Engineer: The target is a DUF433 domain-containing protein from Haloferacales: MGVVRDREHSDGAPTIEGTGIRVEDIASAYEHSGYSPDEITQLYPDLSLGDVHRALAYYYDHIDDFRTSSSEPASA

The starting antibody Fv, numbered sequentially along each chain, is: VH: QVQLVQSGAEVKKPGASVKVSCKAFGYTSTKDYSHWVRQAPGQGLEWVGWISFRKGDTNYAQKFQGRVTMTRDTSISTAYMELSRLRSDDTAVYYCARGAGYFMSPLVPAYWGQGTMVTVSS VL: DIQMTQSPSSVSASVGDRVTIACRASQSIKKKLNWYQQRPGKAPQLLIYAADILASGVPSRFSGSGSGTDFTLTINSLQPEDFATYYCQQGSLLLLTFGGGTKLEIK

A model of the two together, with the target as the first chain:
């Protein structure tokens, strides 16, 4: 499954196709919390290991889109 | 506004079973975990286990293996914990808790119910 | 299983003080560590997740730090409402373990 954007889904945030799981949630679990890709497939059982790696690759390839700090800290 | 509402207090005799419910209001996700955590009077928090709300898989603390069963009903956003073969040291407040789903892991117990007192006495 | 050791078990402090509470894991949990506040007679409330991220609505006088095995909750300029019990909790390997708690009492 690939990464898609759908305005009707997660307000157009990048998600893994067919799951609705956002790339940024997968990246936060990996980069911030330190979950391995294998552990992320346990947290999100709909994700294959390939899905996790595709999400992480997308995240790092588009890193500037995710690290725009002005919109994130107020919610978390 | 997410709210978790638990069933009322229970008084049980040793050897009996108890089933506690936890209904979520204002909560639309099914991709999180429902936790159960207990607290004996004057003691700390003790994790009992979780149930995956979407898949129904469970993971129990070793101490409770064989005595606890967790279930859920996704149509009414309700999780259940049943504890069998009760003994006096099972007397505790039993809390449910659920994940938030945003920038947190779905495993994080972010929203908590009010607690259910279970008293086990002869 | 991963053991969580929390210290001190209790601390007496005054309004305006700075308090630090420690939590140690028996093996690395990276940043899979949460902190909770429990006021007497109330359910726990999430304060901090992922070691150092404040939950929504939590005052900025609370902060968390650490990674691996050693973690700290810091409360700057203690307020009357902060007198409560604090718990750390780890979530590695899809298991949860709470620390023993730290009771913060008014001096």
């Amino acid at each position: 499954m690939g990464v898609v954007r759908d305005r009707e889904h997660s307000d157009g945030a990048p998600t893994i196709e067919g799951t609705g799981i956002r790339v940024e949630d997968i990246a936060s679990a990996y980069e911030h919390s330190g979950y391995s890709p294998d552990e992320i497939t346990q947290l999100y059982p709909d994700l294959s290991l390939g899905d996790v790696h595709r999400a992480l690759a997308y995240y790092y390839d588009h890193i500037d889109d995710f690290r725009t700090s002005s919109s994130e800290p107020a919610s978390a | 506004q997410v709210q978790l509402v638990q069933s009322g207090a229970e008084v049980k005799k040793p050897g009996a079973s108890v089933k506690v419910s936890c209904k979520a209001f204002g909560y639309t996700s099914t991709k999180d975990y429902s936790h159960w955590v207990r607290q004996a009077p004057g003691q700390g928090l003790e994790w009992v286990g979780w149930i995956s709300f979407r898949k129904g898989d469970t993971n129990y603390a070793q101490k409770f293996q064989g005595r606890v069963t967790m279930t859920r009903d996704t149509s009414i956003s309700t999780a259940y914990m049943e504890l069998s073969r009760l003994r006096s040291d099972d007397t505790a407040v039993y809390y449910c808790a659920r994940g938030a789903g945003y920038f947190m892991s779905p495993l994080v117990p972010a929203y908590w119910g009010q607690g259910t007192m279970v008293t086990v006495s002869s | 299983d991963i053991q969580m050791t929390q210290s001190p078990s209790s601390v007496s402090a005054s309004v305006g003080d700075r308090v630090t509470i420690a939590c140690r894991a028996s093996q690395s949990i990276k940043k899979k560590l949460n902190w909770y506040q429990q006021r007497p007679g109330k359910a726990p409330q999430l304060l901090i997740y992922a070691a150092d991220i404040l939950a929504s609505g939590v005052p900025s006088r609370f902060s968390g730090s650490g990674s691996g095995t050693d973690f700290t909750l810091t409360i700057n300029s203690l307020q009357p409402e902060d007198f409560a019990t604090y718990y750390c909790q780890q979530g590695s390997l899809l298991l949860l373990t709470f620390g023993g708690g730290t009771k913060l009492e008014i001096k």

Analyst: Every statement about binding here rests on a prediction, with structures and outcomes alike computed rather than measured.

Engineer: The first candidate is heavy R54->Y, replacing a CDR-H2 arginine that forms a salt bridge with target D46. What happens?

Analyst: Predicted affinity falls, so the starting design stays. No reliable pose emerges, but a rigid, uncharged ring may fit poorly here.

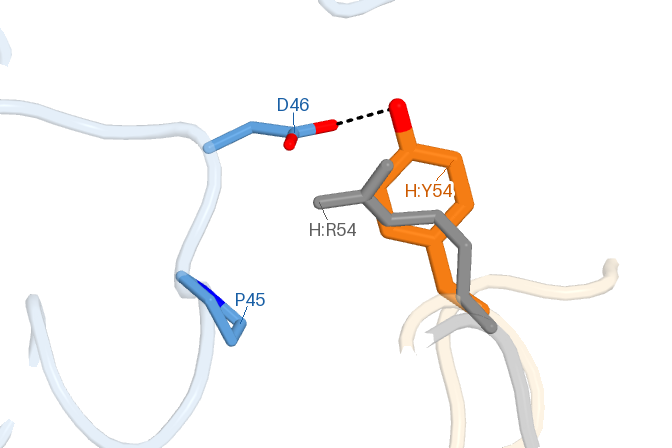
Heavy R54->Y beside target P45 and D46, with the old side chain gray, the new one orange and target residues blue. The close-ups each come from a single predicted structure, whose polar contacts are dashed; some don't hold up in repeat predictions, and the text doesn't count them.

Engineer: What about heavy M104->V + light L94->T? The methionine grazes target Y44, and the leucine rests against target Q42 and L43.

Analyst: The pair is predicted to be harmless, but is not kept. Valine still grazes Y44, while threonine makes no lasting contact. New packing of light L93 against target E39 and Q42 may compensate.

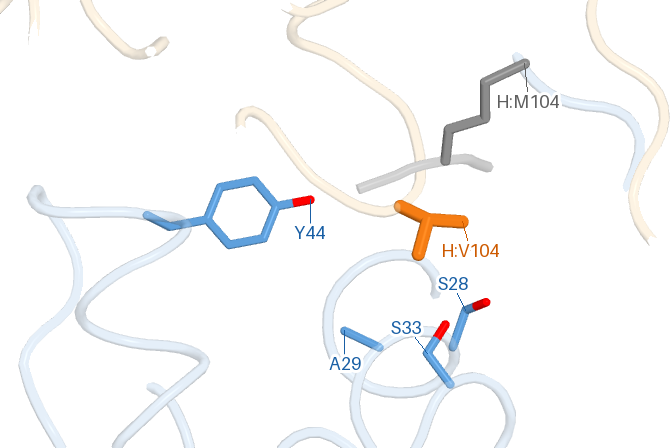
Heavy M104->V with target S28, A29, S33 and Y44.

Engineer: Heavy K55 lies against target P45. How does heavy K55->V fare?

Analyst: It scores below the start. Its placement is uncertain, though valine may be too short to reach that target loop.

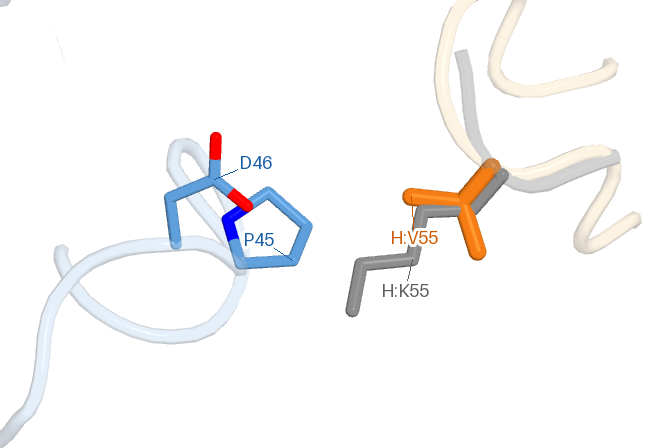
Heavy K55->V laid onto the earlier pose, with target P45 and D46.

Engineer: And light K31->N? This CDR-L1 lysine contacts target H32 and S33, with a backbone hydrogen bond to the latter.

Analyst: Predicted affinity decreases sharply, leaving no dependable pose. Asparagine offers the same backbone groups, so the long side chain probably matters.

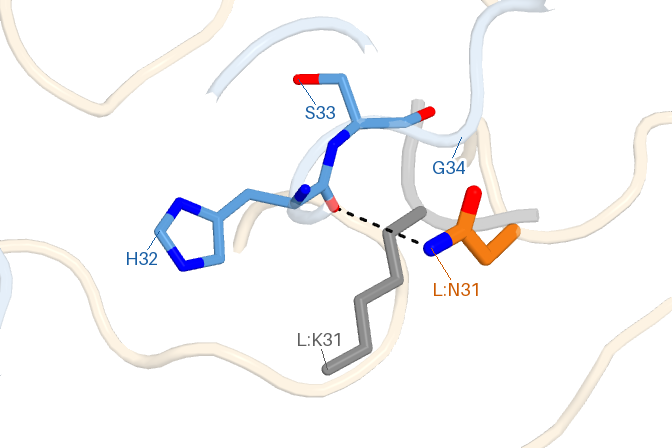
Light K31->N with target H32, S33 and G34.

Engineer: Light D52->S changes a CDR-L2 residue hydrogen-bonded to target H32.

Analyst: Predicted affinity is much lower. The new contacts are unclear; serine may lack the reach or charge that suits this spot near the histidine.

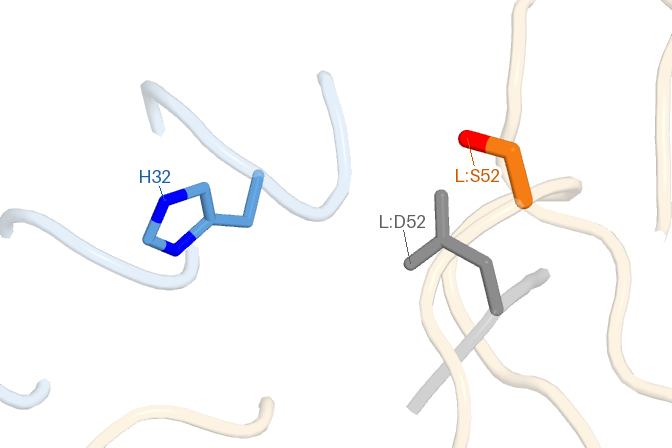
Light D52->S with target H32.

Engineer: In CDR-H3, heavy L107 meets target L43. What does heavy L107->G do?

Analyst: It is predicted to be very harmful, and the complex cannot be placed reliably. Glycine removes hydrophobic bulk and may also loosen the loop.

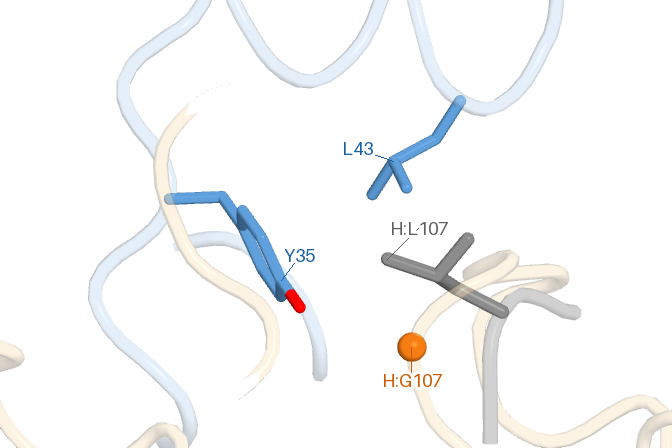
Heavy L107->G laid onto the earlier pose, with target Y35 and L43.

Engineer: How about light A50->T, where the alanine's backbone hydrogen-bonds to target H32?

Analyst: That candidate scores far below the start. Its geometry is unsettled, but a branched side chain could crowd the target helix.

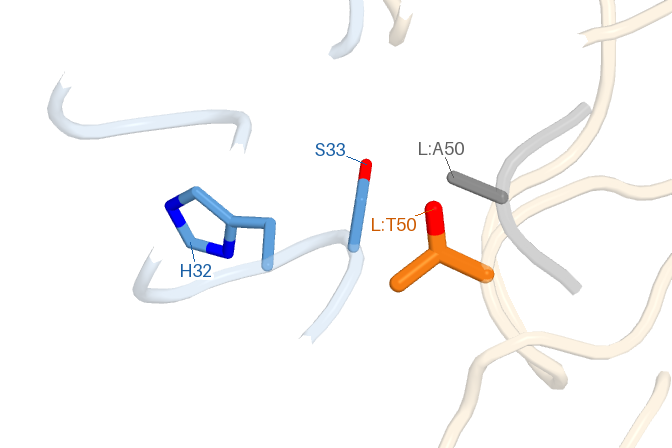
Light A50->T with target H32 and S33.

Engineer: Heavy K55->I + light I53->S changes residues touching target P45 and H32, respectively.

Analyst: Predicted affinity falls, with no trustworthy pose. Isoleucine may share valine's problem at heavy 55, and serine offers H32 less surface, but their effects cannot be separated.

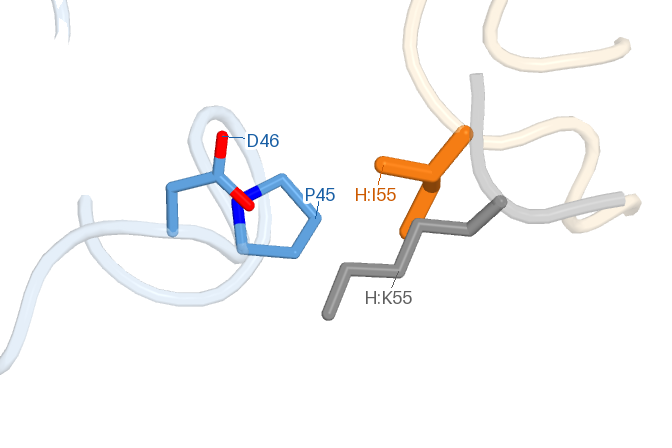
Heavy K55->I with target P45 and D46.

Engineer: Light K32 lies against target Y35 and forms a salt bridge with target E39. What comes of light K32->R?

Analyst: Predicted affinity is lower despite the conserved charge. The pose is uncertain, although arginine's broader tip may fit less well.

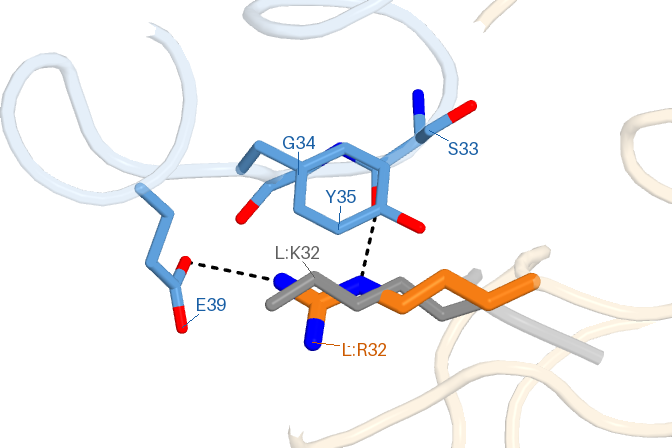
Light K32->R with target S33, G34, Y35 and E39.

Engineer: Take light A50->K + light G91->V. The alanine has that backbone bond to target H32, and the glycine just brushes target Y35.

Analyst: Together they score far below the start and give no clear pose. Crowding at light 50 would fit the threonine result, but either swap could contribute.

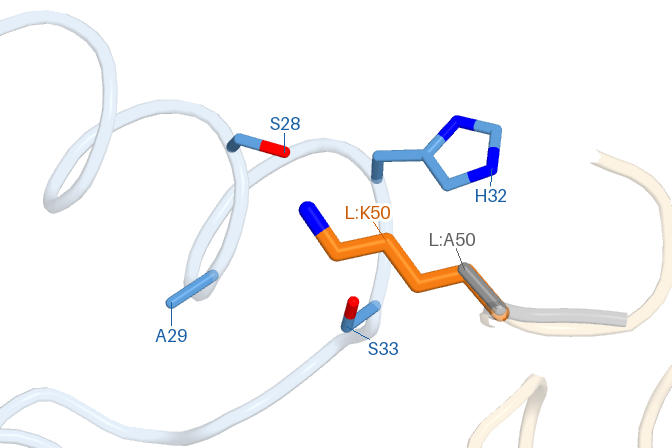
Light A50->K laid onto the earlier pose, with target S28, A29, H32 and S33.

Engineer: And heavy Y102->F + light L54->I? The tyrosine skims target R22 and D25, while the leucine has no regular target partner.

Analyst: Predicted affinity is about unchanged, so the start remains the best design so far. Phenylalanine still skims D25, suggesting the hydroxyl adds little. Heavy Y33 loses its bond to target L43, and heavy F103 its packing with target E24, at no evident net cost.

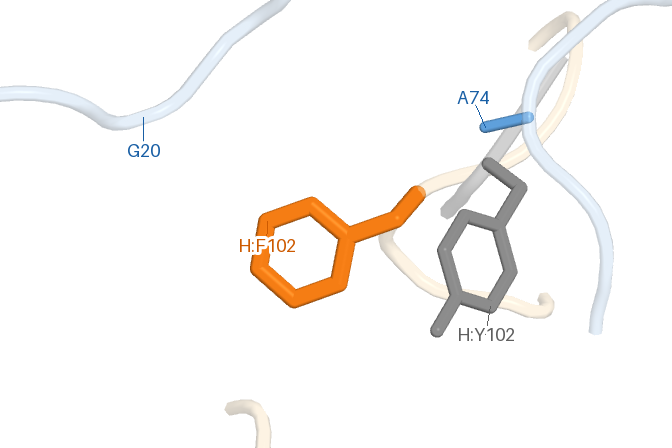
Heavy Y102->F with target G20 and A74, the old binder laid onto the new pose.

Engineer: Heavy R54->S + heavy Y102->R replaces the salt-bridge partner of target D46 and that same tyrosine.

Analyst: Predicted affinity rises, and both swaps carry forward. The serine makes no stable contact, but heavy K31 now forms a salt bridge with D46, perhaps given room that tyrosine at heavy 54 would deny. Heavy R102 lies against target R22 despite their like charges, which does not readily explain a gain. Neither swap can be credited alone.

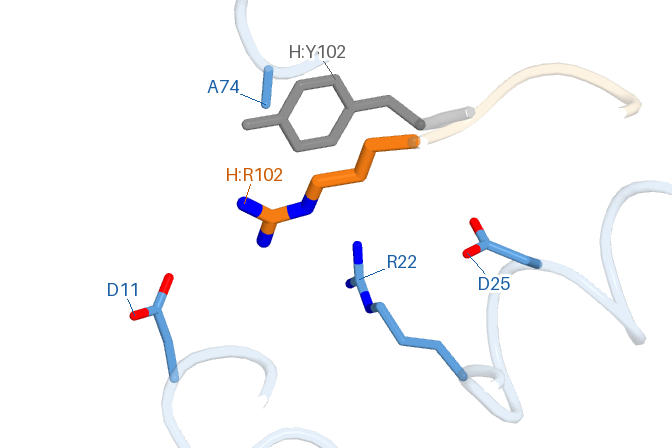
Heavy Y102->R with target D11, R22, D25 and A74.

Engineer: On that design, what about heavy Y33->A + heavy F103->G? The tyrosine hydrogen-bonds to the backbone of target Q42 and touches L43. The phenylalanine contacts target R22, and its backbone bonds to D25.

Analyst: This scores far below the best design so far, with no credible pose. Removing both rings probably strips away packing, though their shares are unknown.

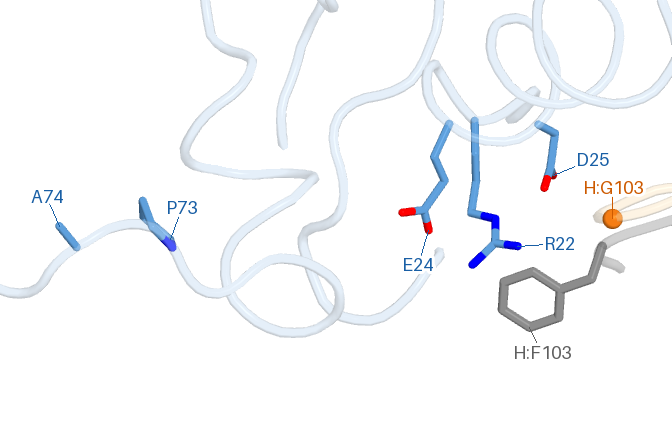
Heavy F103->G with target R22, E24, D25, P73 and A74.

Engineer: Light S56 sits against target S75 and A76. How does light S56->Y do?

Analyst: Predicted affinity falls steeply. The contacts are unresolved, but a large ring may not fit beside the target's tail.

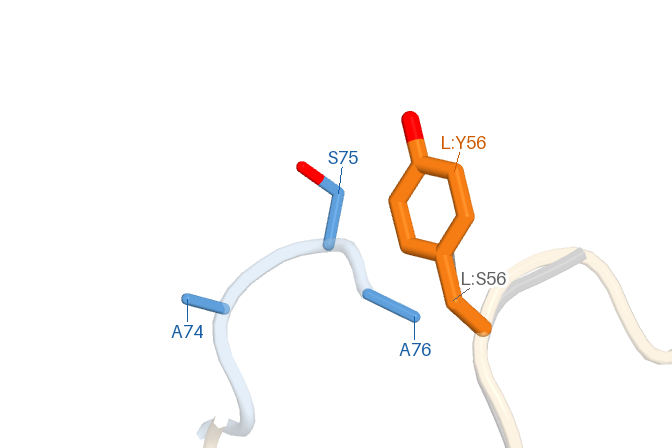
Light S56->Y laid onto the earlier pose, with target A74, S75 and A76.

Engineer: Consider heavy P106->L + light D52->I. The proline nestles against target L43 and Y44, and the aspartate bonds to target H32.

Analyst: The combination is predicted to be strongly harmful and yields no settled pose. Losing proline may reshape CDR-H3, but the earlier serine swap suggests that losing light D52 could suffice.

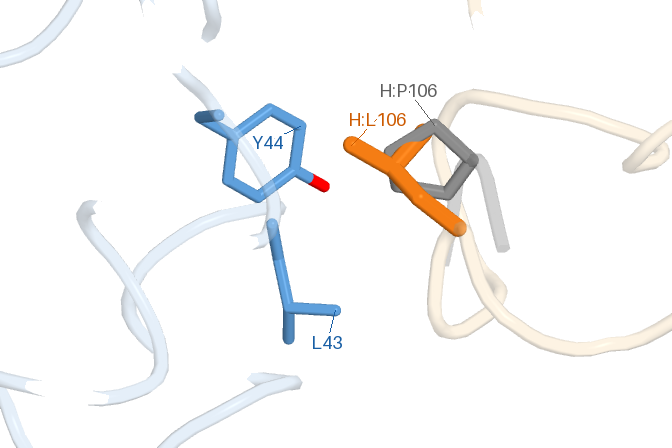
Heavy P106->L with target L43 and Y44.

Engineer: What of heavy Y111->W? The tyrosine makes only glancing contact with target A76.

Analyst: Predicted affinity decreases greatly. So faint a contact does not explain it, and there is no reliable new structure to consult.

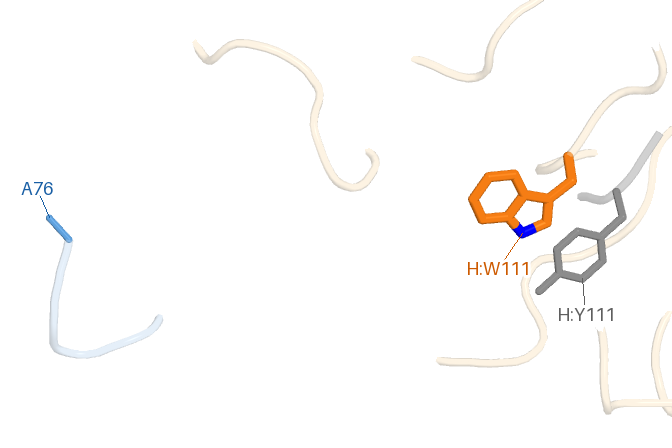
Heavy Y111->W with target A76.

Engineer: Heavy S52->Y changes a CDR-H2 serine with no consistent target contact.

Analyst: Predicted affinity is much higher, and the swap is kept. Tyrosine lies against target P45 and hydrogen-bonds to D46, apparently spanning a gap that serine cannot. Elsewhere, light K30 gains a salt bridge with target E39. Light A50 and D52 lose their hydrogen bonds to target H32, with A50 packing there instead, and heavy L107 loses its packing with target L43.

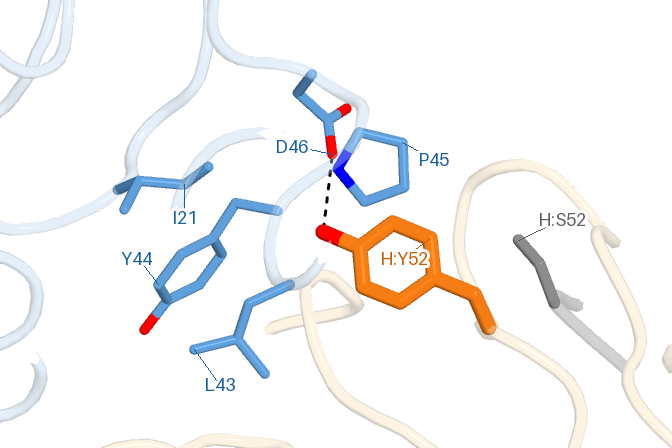
Heavy S52->Y with target I21, L43, Y44, P45 and D46.

Engineer: And light G91->E, at the CDR-L3 glycine that brushes target Y35?

Analyst: It scores above the best design so far and is kept. Glutamate rests against Y35 and hydrogen-bonds to it, a likely source of the gain, since a carboxylate pairs well with a tyrosine hydroxyl. Target L43 regains heavy L107 as a partner while losing light L94.

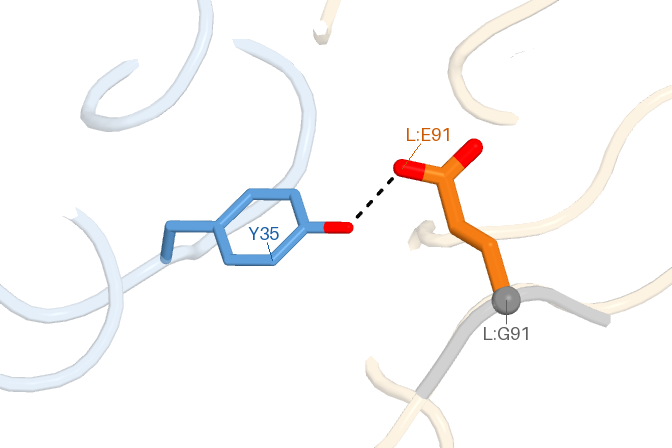
Light G91->E with target Y35.

Engineer: Which design ranks highest overall?

Analyst: The one carrying heavy S52->Y + heavy R54->S + heavy Y102->R + light G91->E. Its predicted affinity is far higher than the start's, and its interface is modelled with confidence: VH: QVQLVQSGAEVKKPGASVKVSCKAFGYTSTKDYSHWVRQAPGQGLEWVGWIYFSKGDTNYAQKFQGRVTMTRDTSISTAYMELSRLRSDDTAVYYCARGAGRFMSPLVPAYWGQGTMVTVSS VL: DIQMTQSPSSVSASVGDRVTIACRASQSIKKKLNWYQQRPGKAPQLLIYAADILASGVPSRFSGSGSGTDFTLTINSLQPEDFATYYCQQESLLLLTFGGGTKLEIK

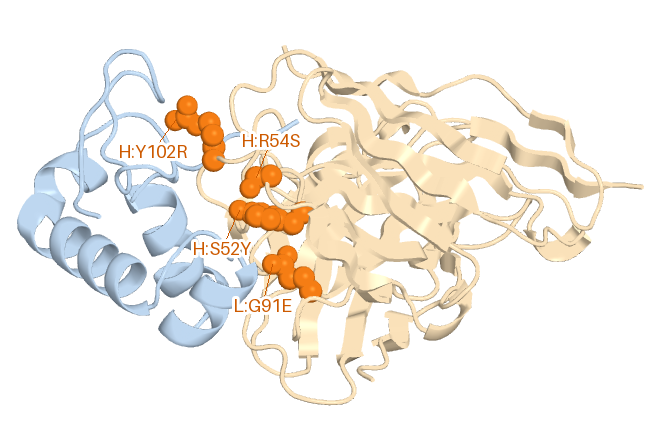
The whole final complex, with the target pale blue, the binder pale orange and side chains that differ from the start as orange spheres.

Engineer: So what does this target want from a binder?

Analyst: Around target P45 and D46, the predictions favor tyrosine at heavy 52 for packing and hydrogen bonding, flanked by lysines at heavy 31 and 55. Target Q42 to Y44 suits the aromatic and hydrophobic surface of heavy Y33, P106 and L107, while the CDR-H3 backbone bonds to target R22, D25 and S28. Heavy S54 and R102 are supported only as a pair.

On the light chain, they favor lysines at 30 to 32 facing target S33 to Y35 and the acidic E39, plus glutamate at light 91 for target Y35. Near target H32, they prefer a small alanine at light 50 and aspartate at light 52, even though the aspartate's hydrogen bond does not persist.

The predictions argue against added bulk at light 50, light 56 or heavy 111, and against shortening light K31 or heavy L107. They also disfavor tyrosine at heavy 54, a branched hydrophobic residue at heavy 55, and arginine in place of lysine at light 32.